# Designing a minibinder for a Streptomyces copper-binding protein

The target is a four-helix bundle copper-binding protein from Streptomyces.

Target sequence: MTTVVEEMRRTHPVAPDPAVDDVLVRCVAACQSCEQACTACADACLGEDQADRLRTCIRLDQQCADVCHTTARLLIRHHDGHGGSLAGQAEQGAVRAQLEACALLCAACAQECERHAAHHAHCRVCAAACRSCEESCRALLATLEH

Starting binder sequence: DSEELVEFLIEGGMDEWQEIFTALMDVYFDYAEENGGKPTFDEVVEAVLEEFPDVDEEHFEIIAARFKEIYYN

A model of the two together, with the target as the first chain:
Amino acid sequence: MTTVVEEMRRTHPVAPDPAVDDVLVRCVAACQSCEQACTACADACLGEDQADRLRTCIRLDQQCADVCHTTARLLIRHHDGHGGSLAGQAEQGAVRAQLEACALLCAACAQECERHAAHHAHCRVCAAACRSCEESCRALLATLEH
Amino acid sequence: DSEELVEFLIEGGMDEWQEIFTALMDVYFDYAEENGGKPTFDEVVEAVLEEFPDVDEEHFEIIAARFKEIYYN
């Protein structure tokens, strides 16, 4: 089933490299899922009887949700059509830096959620989404560095 | 091998990775909840292979290696 992001990328007047764009679209989906999972997990943590023991998880959930939100928006608009221009080089550098930051925060959030995953199912769900997003960001980063 | 994982994901393996990795996590954390400690890696692998008998062995090995790195190293 085709997502709206896939259709917007396919219909864009600047044609993307389809091999790169397949990885990019999947990374967007992983970031969007992780943003949603982290947003919901922070809220679920606040609903626990022992929410005070989940403060670090809530903080990392919020940070990871923010970085995943921004990463998805940056990637949706990213096009490799400007070649070696200064603006194109700056954009590529910013995208790589954002992907590195997103992978780091997803890994940190996953690690914290995993500390609670045996007893808080929402933390397990969030950790899985964060691990998927971490790996997807690293895969796209590897693709762009070639 | 991280190079193998990256190549697998680049070639369209992310949906399969998410499905199998989540199943590994579910077995691991269900065991931890019930028993207060972690299962062996072999116990997790056996349970997931039983759940997904048709999984591609090479794909599973790549995914499970990353799981082992995170939860057992």

All structures and binding effects here are computed predictions, and none has been tested in the laboratory.

## Charged contacts on helices 2 and 4

Round 1 applies p.Met25Ile/p.Asp26Leu to the starting binder, and predicted binding is much weaker. On binder helix 2, Met25 rests against target Ala127 and Ala128, while Asp26 forms a salt bridge with target Arg124. The variant cannot be placed reliably on the target. Leucine cannot pair with a charge, and branched isoleucine is less adaptable than methionine, so either could be responsible. The starting design remains the running best.

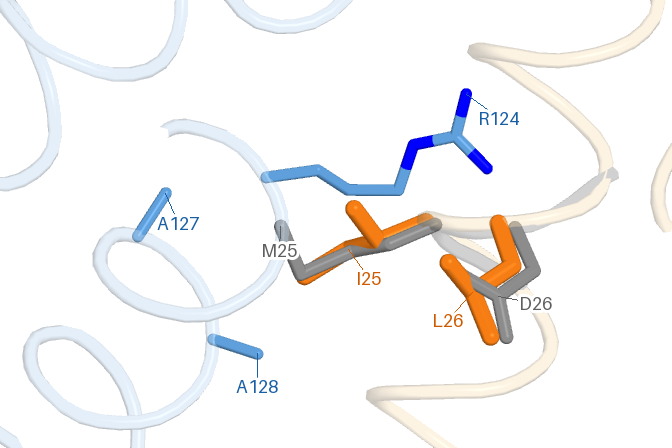
The p.Met25Ile/p.Asp26Leu variant is overlaid on the earlier pose near target Arg124, Ala127 and Ala128, with old side chains gray, new ones orange and target residues blue. Here and below, any dashes link polar atoms that lie close in one sampled model; the text counts only contacts that most of the models share.

In round 2, p.Arg66Tyr gives far lower predicted affinity. Arg66, on binder helix 4, forms salt bridges with target Glu134 and Glu135, despite lying near the like charges of target Arg131 and Arg138. With tyrosine, no dependable pose emerges. The attraction to the glutamates probably outweighs the nearby repulsion, and arginine stays.

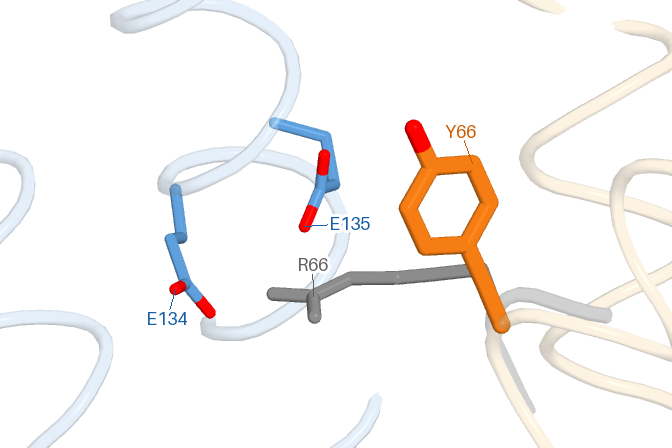
The p.Arg66Tyr variant is overlaid on the earlier pose beside target Glu134 and Glu135.

## The middle of helix 2 and its surroundings

Round 3, p.Gly12Trp/p.Phe21Gln, is predicted to impair binding severely. Binder Gly12 lies in a loop without steady target contact, while Phe21 packs against target Arg131. The variant's placement is uncertain. Tryptophan may strain a loop shaped by glycine, or glutamine may be a poor replacement for the ring. Neither is kept.

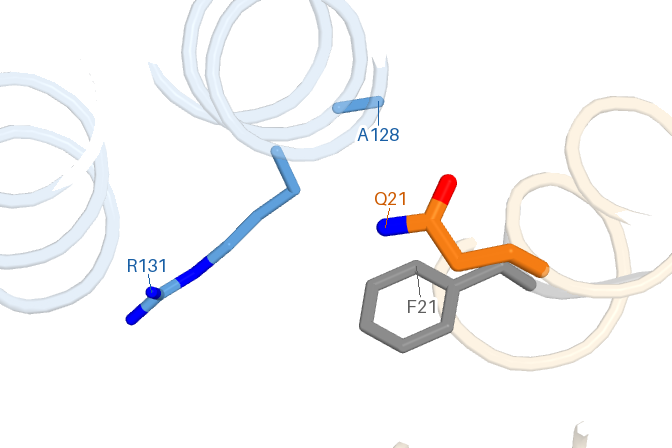
The p.Phe21Gln substitution is shown with target Ala128 and Arg131.

With p.Gly12Lys/p.Met25Phe in round 4, predicted binding is far weaker than for the running best. No clear binding arrangement is found, and the pair is dropped. A rigid ring may fit poorly where binder Met25 lies over target Ala127 and Ala128, although the loop glycine is also lost again.

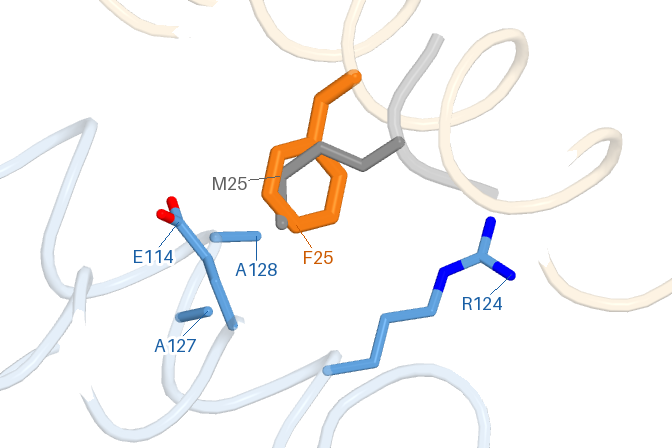
The p.Met25Phe substitution appears with target Glu114, Arg124, Ala127 and Ala128.

Round 5 brings p.Gln18Asn/p.Ala32Tyr/p.Tyr71Phe, and predicted affinity is much lower. Binder Gln18 and Ala32 only graze target Ser132 and Ala118, respectively, whereas Tyr71 on helix 4 packs against and hydrogen-bonds to target Glu114. Phenylalanine lacks the hydroxyl suited to that bond. This is a plausible cause, but the variant has no reliable pose and all three are set aside.

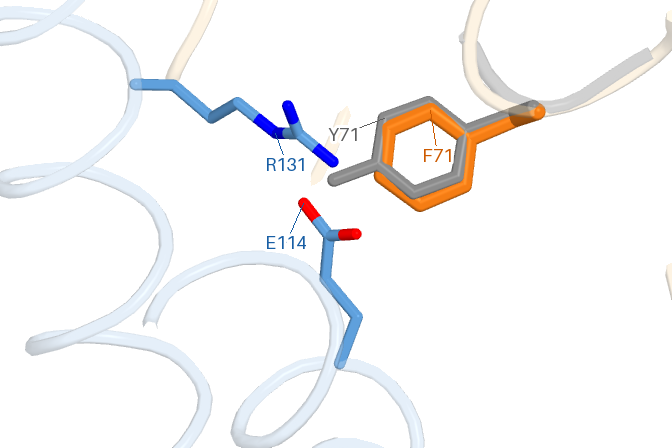
The p.Tyr71Phe substitution is overlaid on the earlier pose near target Glu114 and Arg131.

In round 6, p.Leu9His/p.Ile70Gln/p.Tyr71His is predicted to impair binding greatly. Binder Leu9, on helix 1, packs against target Glu135 and Ala139, Ile70 against target Arg131, and Tyr71 against target Glu114. Charged side chains have nonpolar stems on which such residues can rest. Making these binder positions more polar may explain why the model finds no convincing complex. The running best is unchanged.

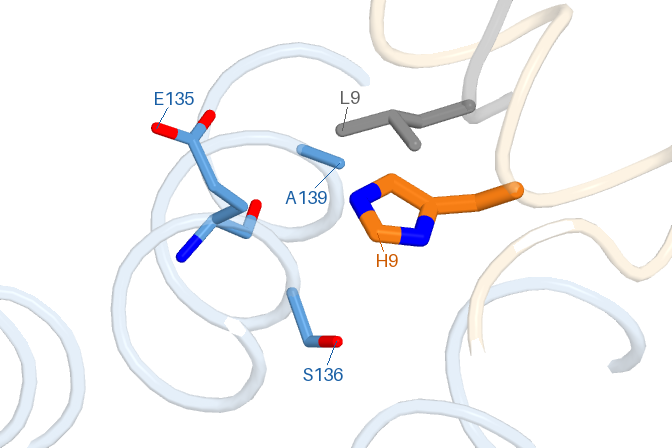
The p.Leu9His substitution is shown with target Glu135, Ser136 and Ala139.

For p.Leu9Ile/p.Met25Phe in round 7, predicted binding is much weaker. Both positions stay nonpolar, yet the binder's location becomes uncertain and the pair is discarded. Phe25 is shared with round 4, which points toward a poor fit over target Ala127 and Ala128 without isolating it.

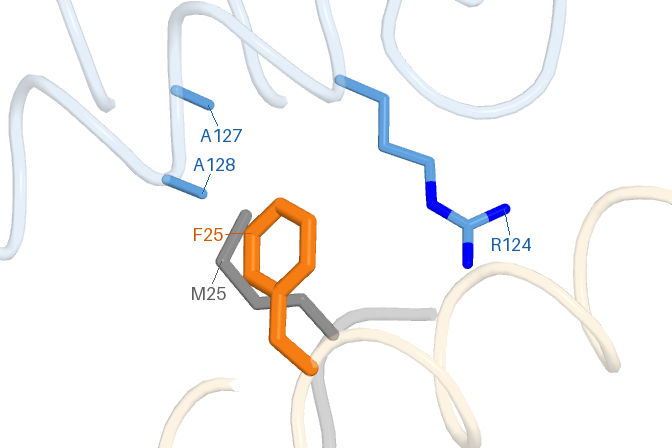
The p.Met25Phe substitution is drawn beside target Arg124, Ala127 and Ala128.

## The helix 1 side of the interface

Round 8 tests p.Met14Phe alone, and predicted affinity is higher. At the start of binder helix 2, methionine packs against target Glu135 and Ser136, whereas phenylalanine lies against target Arg26. An aromatic face suits arginine's flat, charged end, which may explain the gain. The backbone of binder Phe29 also acquires a hydrogen bond to target Arg124. This design becomes the running best.

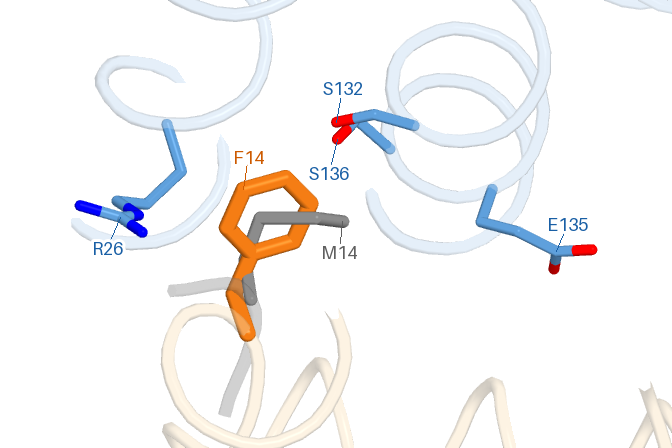
The p.Met14Phe substitution is shown with target Arg26, Ser132, Glu135 and Ser136.

In round 9, p.Leu5Tyr makes predicted binding weaker. Leu5, on binder helix 1, packs against target Glu135, and tyrosine keeps that contact while adding a hydrogen bond. However, binder Leu9 loses its packing on the same glutamate, and Phe29 loses its backbone bond to target Arg124. Binder Arg66 also moves away from target Arg131. The larger ring seems to shift the interface at a cost its new bond cannot repay, so leucine stays.

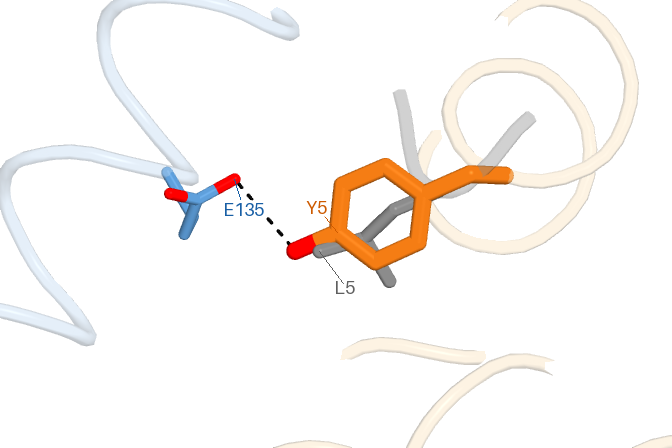
The p.Leu5Tyr substitution appears beside target Glu135.

Round 10, p.Ile10His/p.Asp15Tyr/p.Gln18Tyr, gives far lower predicted affinity. In the running best, binder Ile10 packs against target Ala139, Asp15 forms a salt bridge with target Arg26, and Gln18 brushes target Ser132. The variant has no trustworthy pose and is dropped. Lost charge pairing, added bulk and a polar ring facing alanine could each contribute.

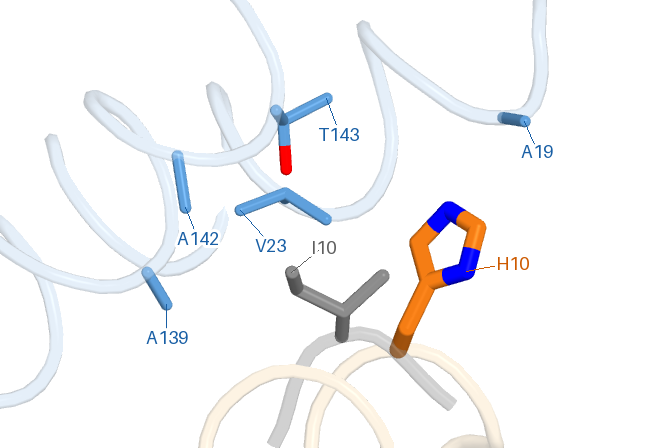
The p.Ile10His substitution is overlaid on the earlier pose near target Val23, Ala139, Ala142 and Thr143.

## Along helix 2 and across to helix 4

Round 11 combines p.Glu33Leu/p.Arg66Ala, which is predicted to impair binding sharply. Binder Glu33, late in helix 2, rests on the target's loop residue Ala118, and alanine at 66 cannot form salt bridges with target Glu134 and Glu135. No firm placement results, and neither change is kept. This agrees with round 2 on the value of arginine, although Leu33 may contribute.

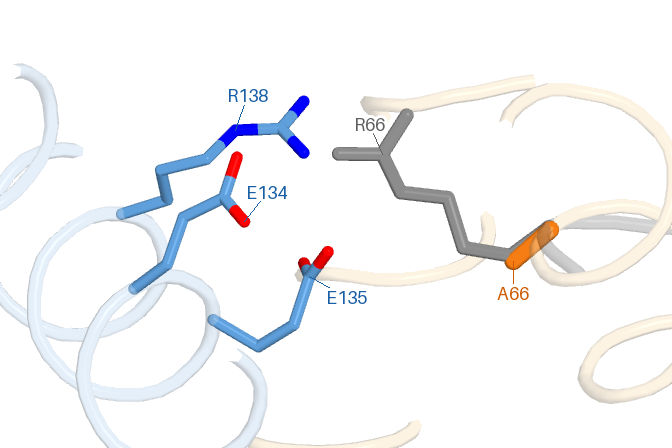
The p.Arg66Ala substitution is overlaid on the earlier pose with target Glu134, Glu135 and Arg138.

With p.Phe21Lys/p.Glu33Gly in round 12, predicted binding is stronger. Where binder Phe21 packs against target Arg131, lysine instead lies along target Ser132 and hydrogen-bonds to it and to the backbone of target Ala128. Gly33 only skims target Ala118 and His119. Binder Gln18 gains a hydrogen bond to target Ser132, and Val6 gains packing on target Ala139. Meanwhile, binder Trp17 and Arg66 move away from target Arg131, and Phe29 loses its backbone bond.

Lysine's reach and hydrogen-bond donor tip may suit this site better than the shorter glutamine of round 3, but neither is tested alone. Both substitutions enter the running best.

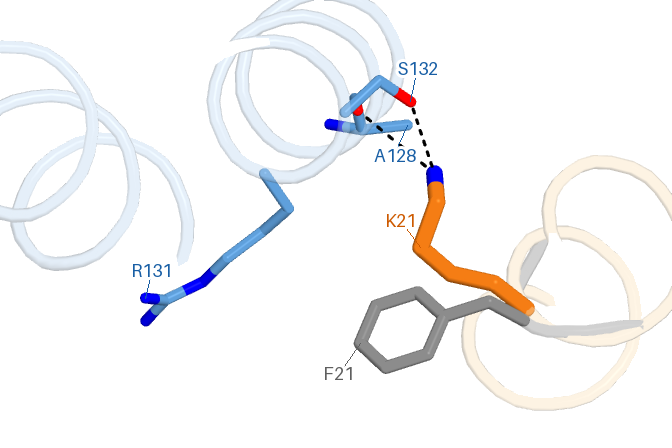
The p.Phe21Lys substitution is shown with target Ala128, Arg131 and Ser132.

After p.Phe29Leu/p.Tyr71Glu in round 13, predicted affinity is much lower. Binder Phe29 spreads across target Glu114, Ala117, Ala118 and Arg124, a surface that leucine probably covers less well. Glutamate at 71 would put a negative charge where tyrosine hydrogen-bonds to target Glu114. The pose is unresolved, and both aromatic residues stay.

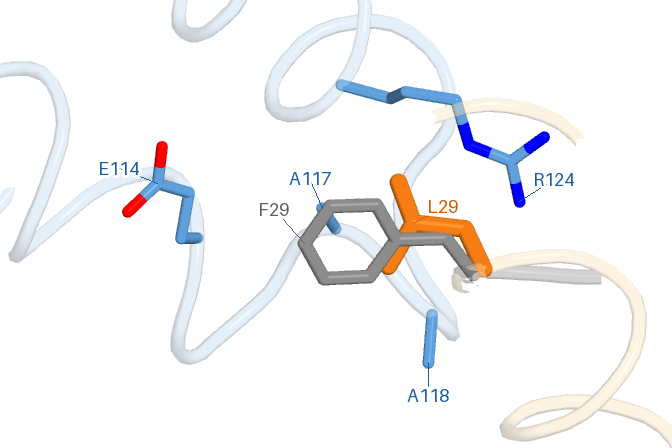
The p.Phe29Leu substitution is overlaid on the earlier pose with target Glu114, Ala117, Ala118 and Arg124.

## Helix 1 and the start of helix 2

Round 14, p.Val6Thr/p.Leu9Ile/p.Trp17Phe, is predicted to improve binding. Binder Thr6 keeps valine's contact with target Ala139 but not Arg138, and Ile9 packs against target Glu135 and Ala139 as leucine does. Phe17 retains tryptophan's contact with target Glu135 and gives up Ser132. Binder Phe14 now also reaches target Ala30 and Ser132, and Ile10 gains packing on target Ala139.

The smaller ring at 17 may let its neighbors settle closer, though no single change can be credited. All three join the running best. Ile9 is thus tolerated here, adding to the suspicion of Phe25 in round 7.

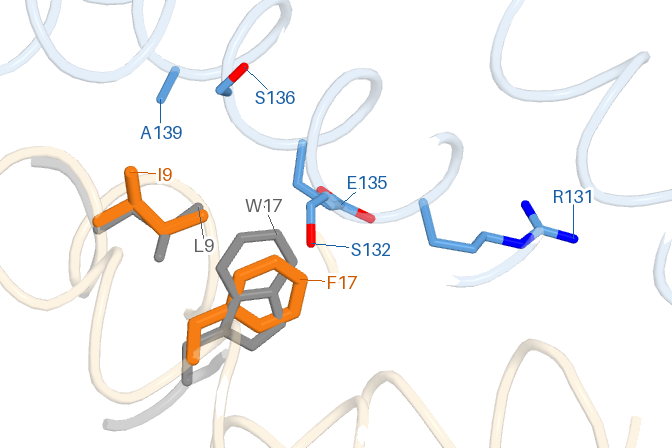
The p.Trp17Phe and p.Leu9Ile substitutions appear with target Arg131, Ser132, Glu135, Ser136 and Ala139.

In round 15, p.Ile9Pro/p.Phe14Val/p.Lys21Arg leaves predicted binding far weaker. Proline may disrupt binder helix 1, and valine is probably too small to span target Arg26, Ala30, Ser132 and Ser136 as Phe14 does. Arginine keeps lysine's charge but may not reproduce its hydrogen bonds to target Ala128 and Ser132. No credible pose is available to distinguish these causes, and none of the changes is kept.

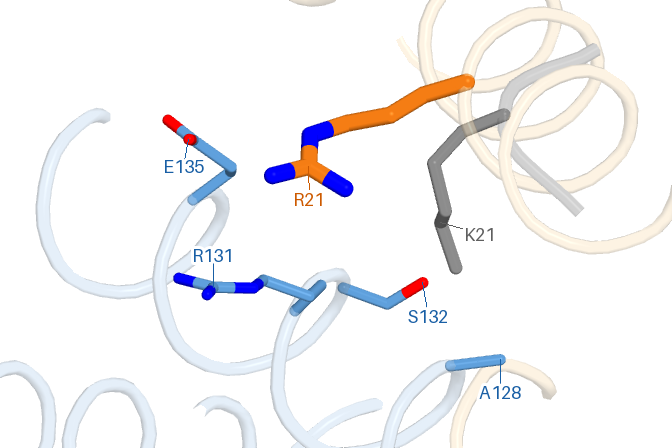
The p.Lys21Arg substitution is overlaid on the earlier pose near target Ala128, Arg131, Ser132 and Glu135.

Round 16 makes p.Leu5Ala, and predicted affinity is lower. Binder Leu5 packs against target Glu135, whereas alanine makes no steady contact, and binder Arg66 loses its salt bridge with target Glu134. Together with round 9, this suggests that leucine fits between a side chain too short and one too bulky. Leucine stays.

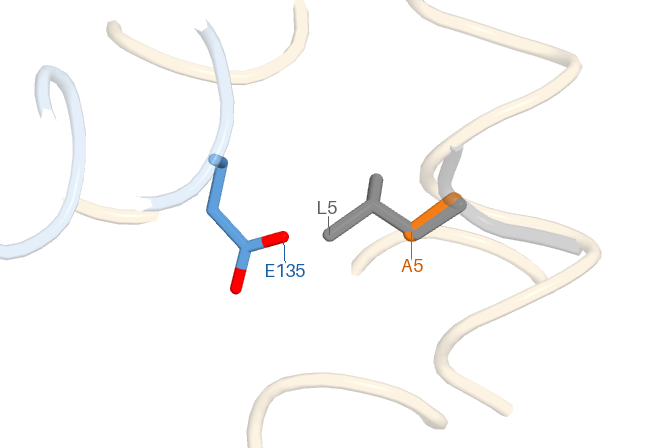
The p.Leu5Ala substitution is shown beside target Glu135.

## The complete interface

The best design overall comes from round 14 and carries p.Val6Thr/p.Leu9Ile/p.Met14Phe/p.Trp17Phe/p.Phe21Lys/p.Glu33Gly. Its interface is confidently modeled, and its predicted binding is much stronger than that of the starting design.

Final binder sequence: DSEELTEFIIEGGFDEFQEIKTALMDVYFDYAGENGGKPTFDEVVEAVLEEFPDVDEEHFEIIAARFKEIYYN

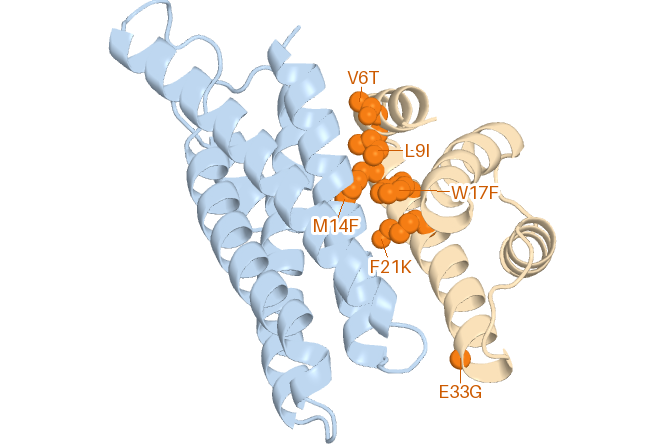
The final complex shows the target in pale blue and the binder in pale orange, with side chains that differ from the start as orange spheres.

The predictions favor close, mostly nonpolar packing around target Glu135 and Ala139, supplied by binder Leu5, Thr6, Ile9, Ile10 and Phe17. They favor an aromatic ring at binder position 14 against target Arg26, and hydrogen-bonding side chains, Gln18 and Lys21, at target Ser132. Farther along, flexible binder Met25 covers target Ala127 and Ala128, Phe29 and Tyr71 meet the patch around target Glu114, and Ile70 rests on target Arg131. The favored charge pairs are binder Asp15 with target Arg26, binder Asp26 and Asp30 with target Arg124, and binder Arg66 with target Glu134 and Glu135.

Single substitutions argue most directly for keeping binder Phe14 and Arg66, and against tyrosine or alanine at position 5. Combined substitutions suggest, less firmly, avoiding replacement of Gly12, Met25 or Tyr71, proline within helix 1, smaller side chains at 14 or 29, and loss of the aspartates that face target arginines.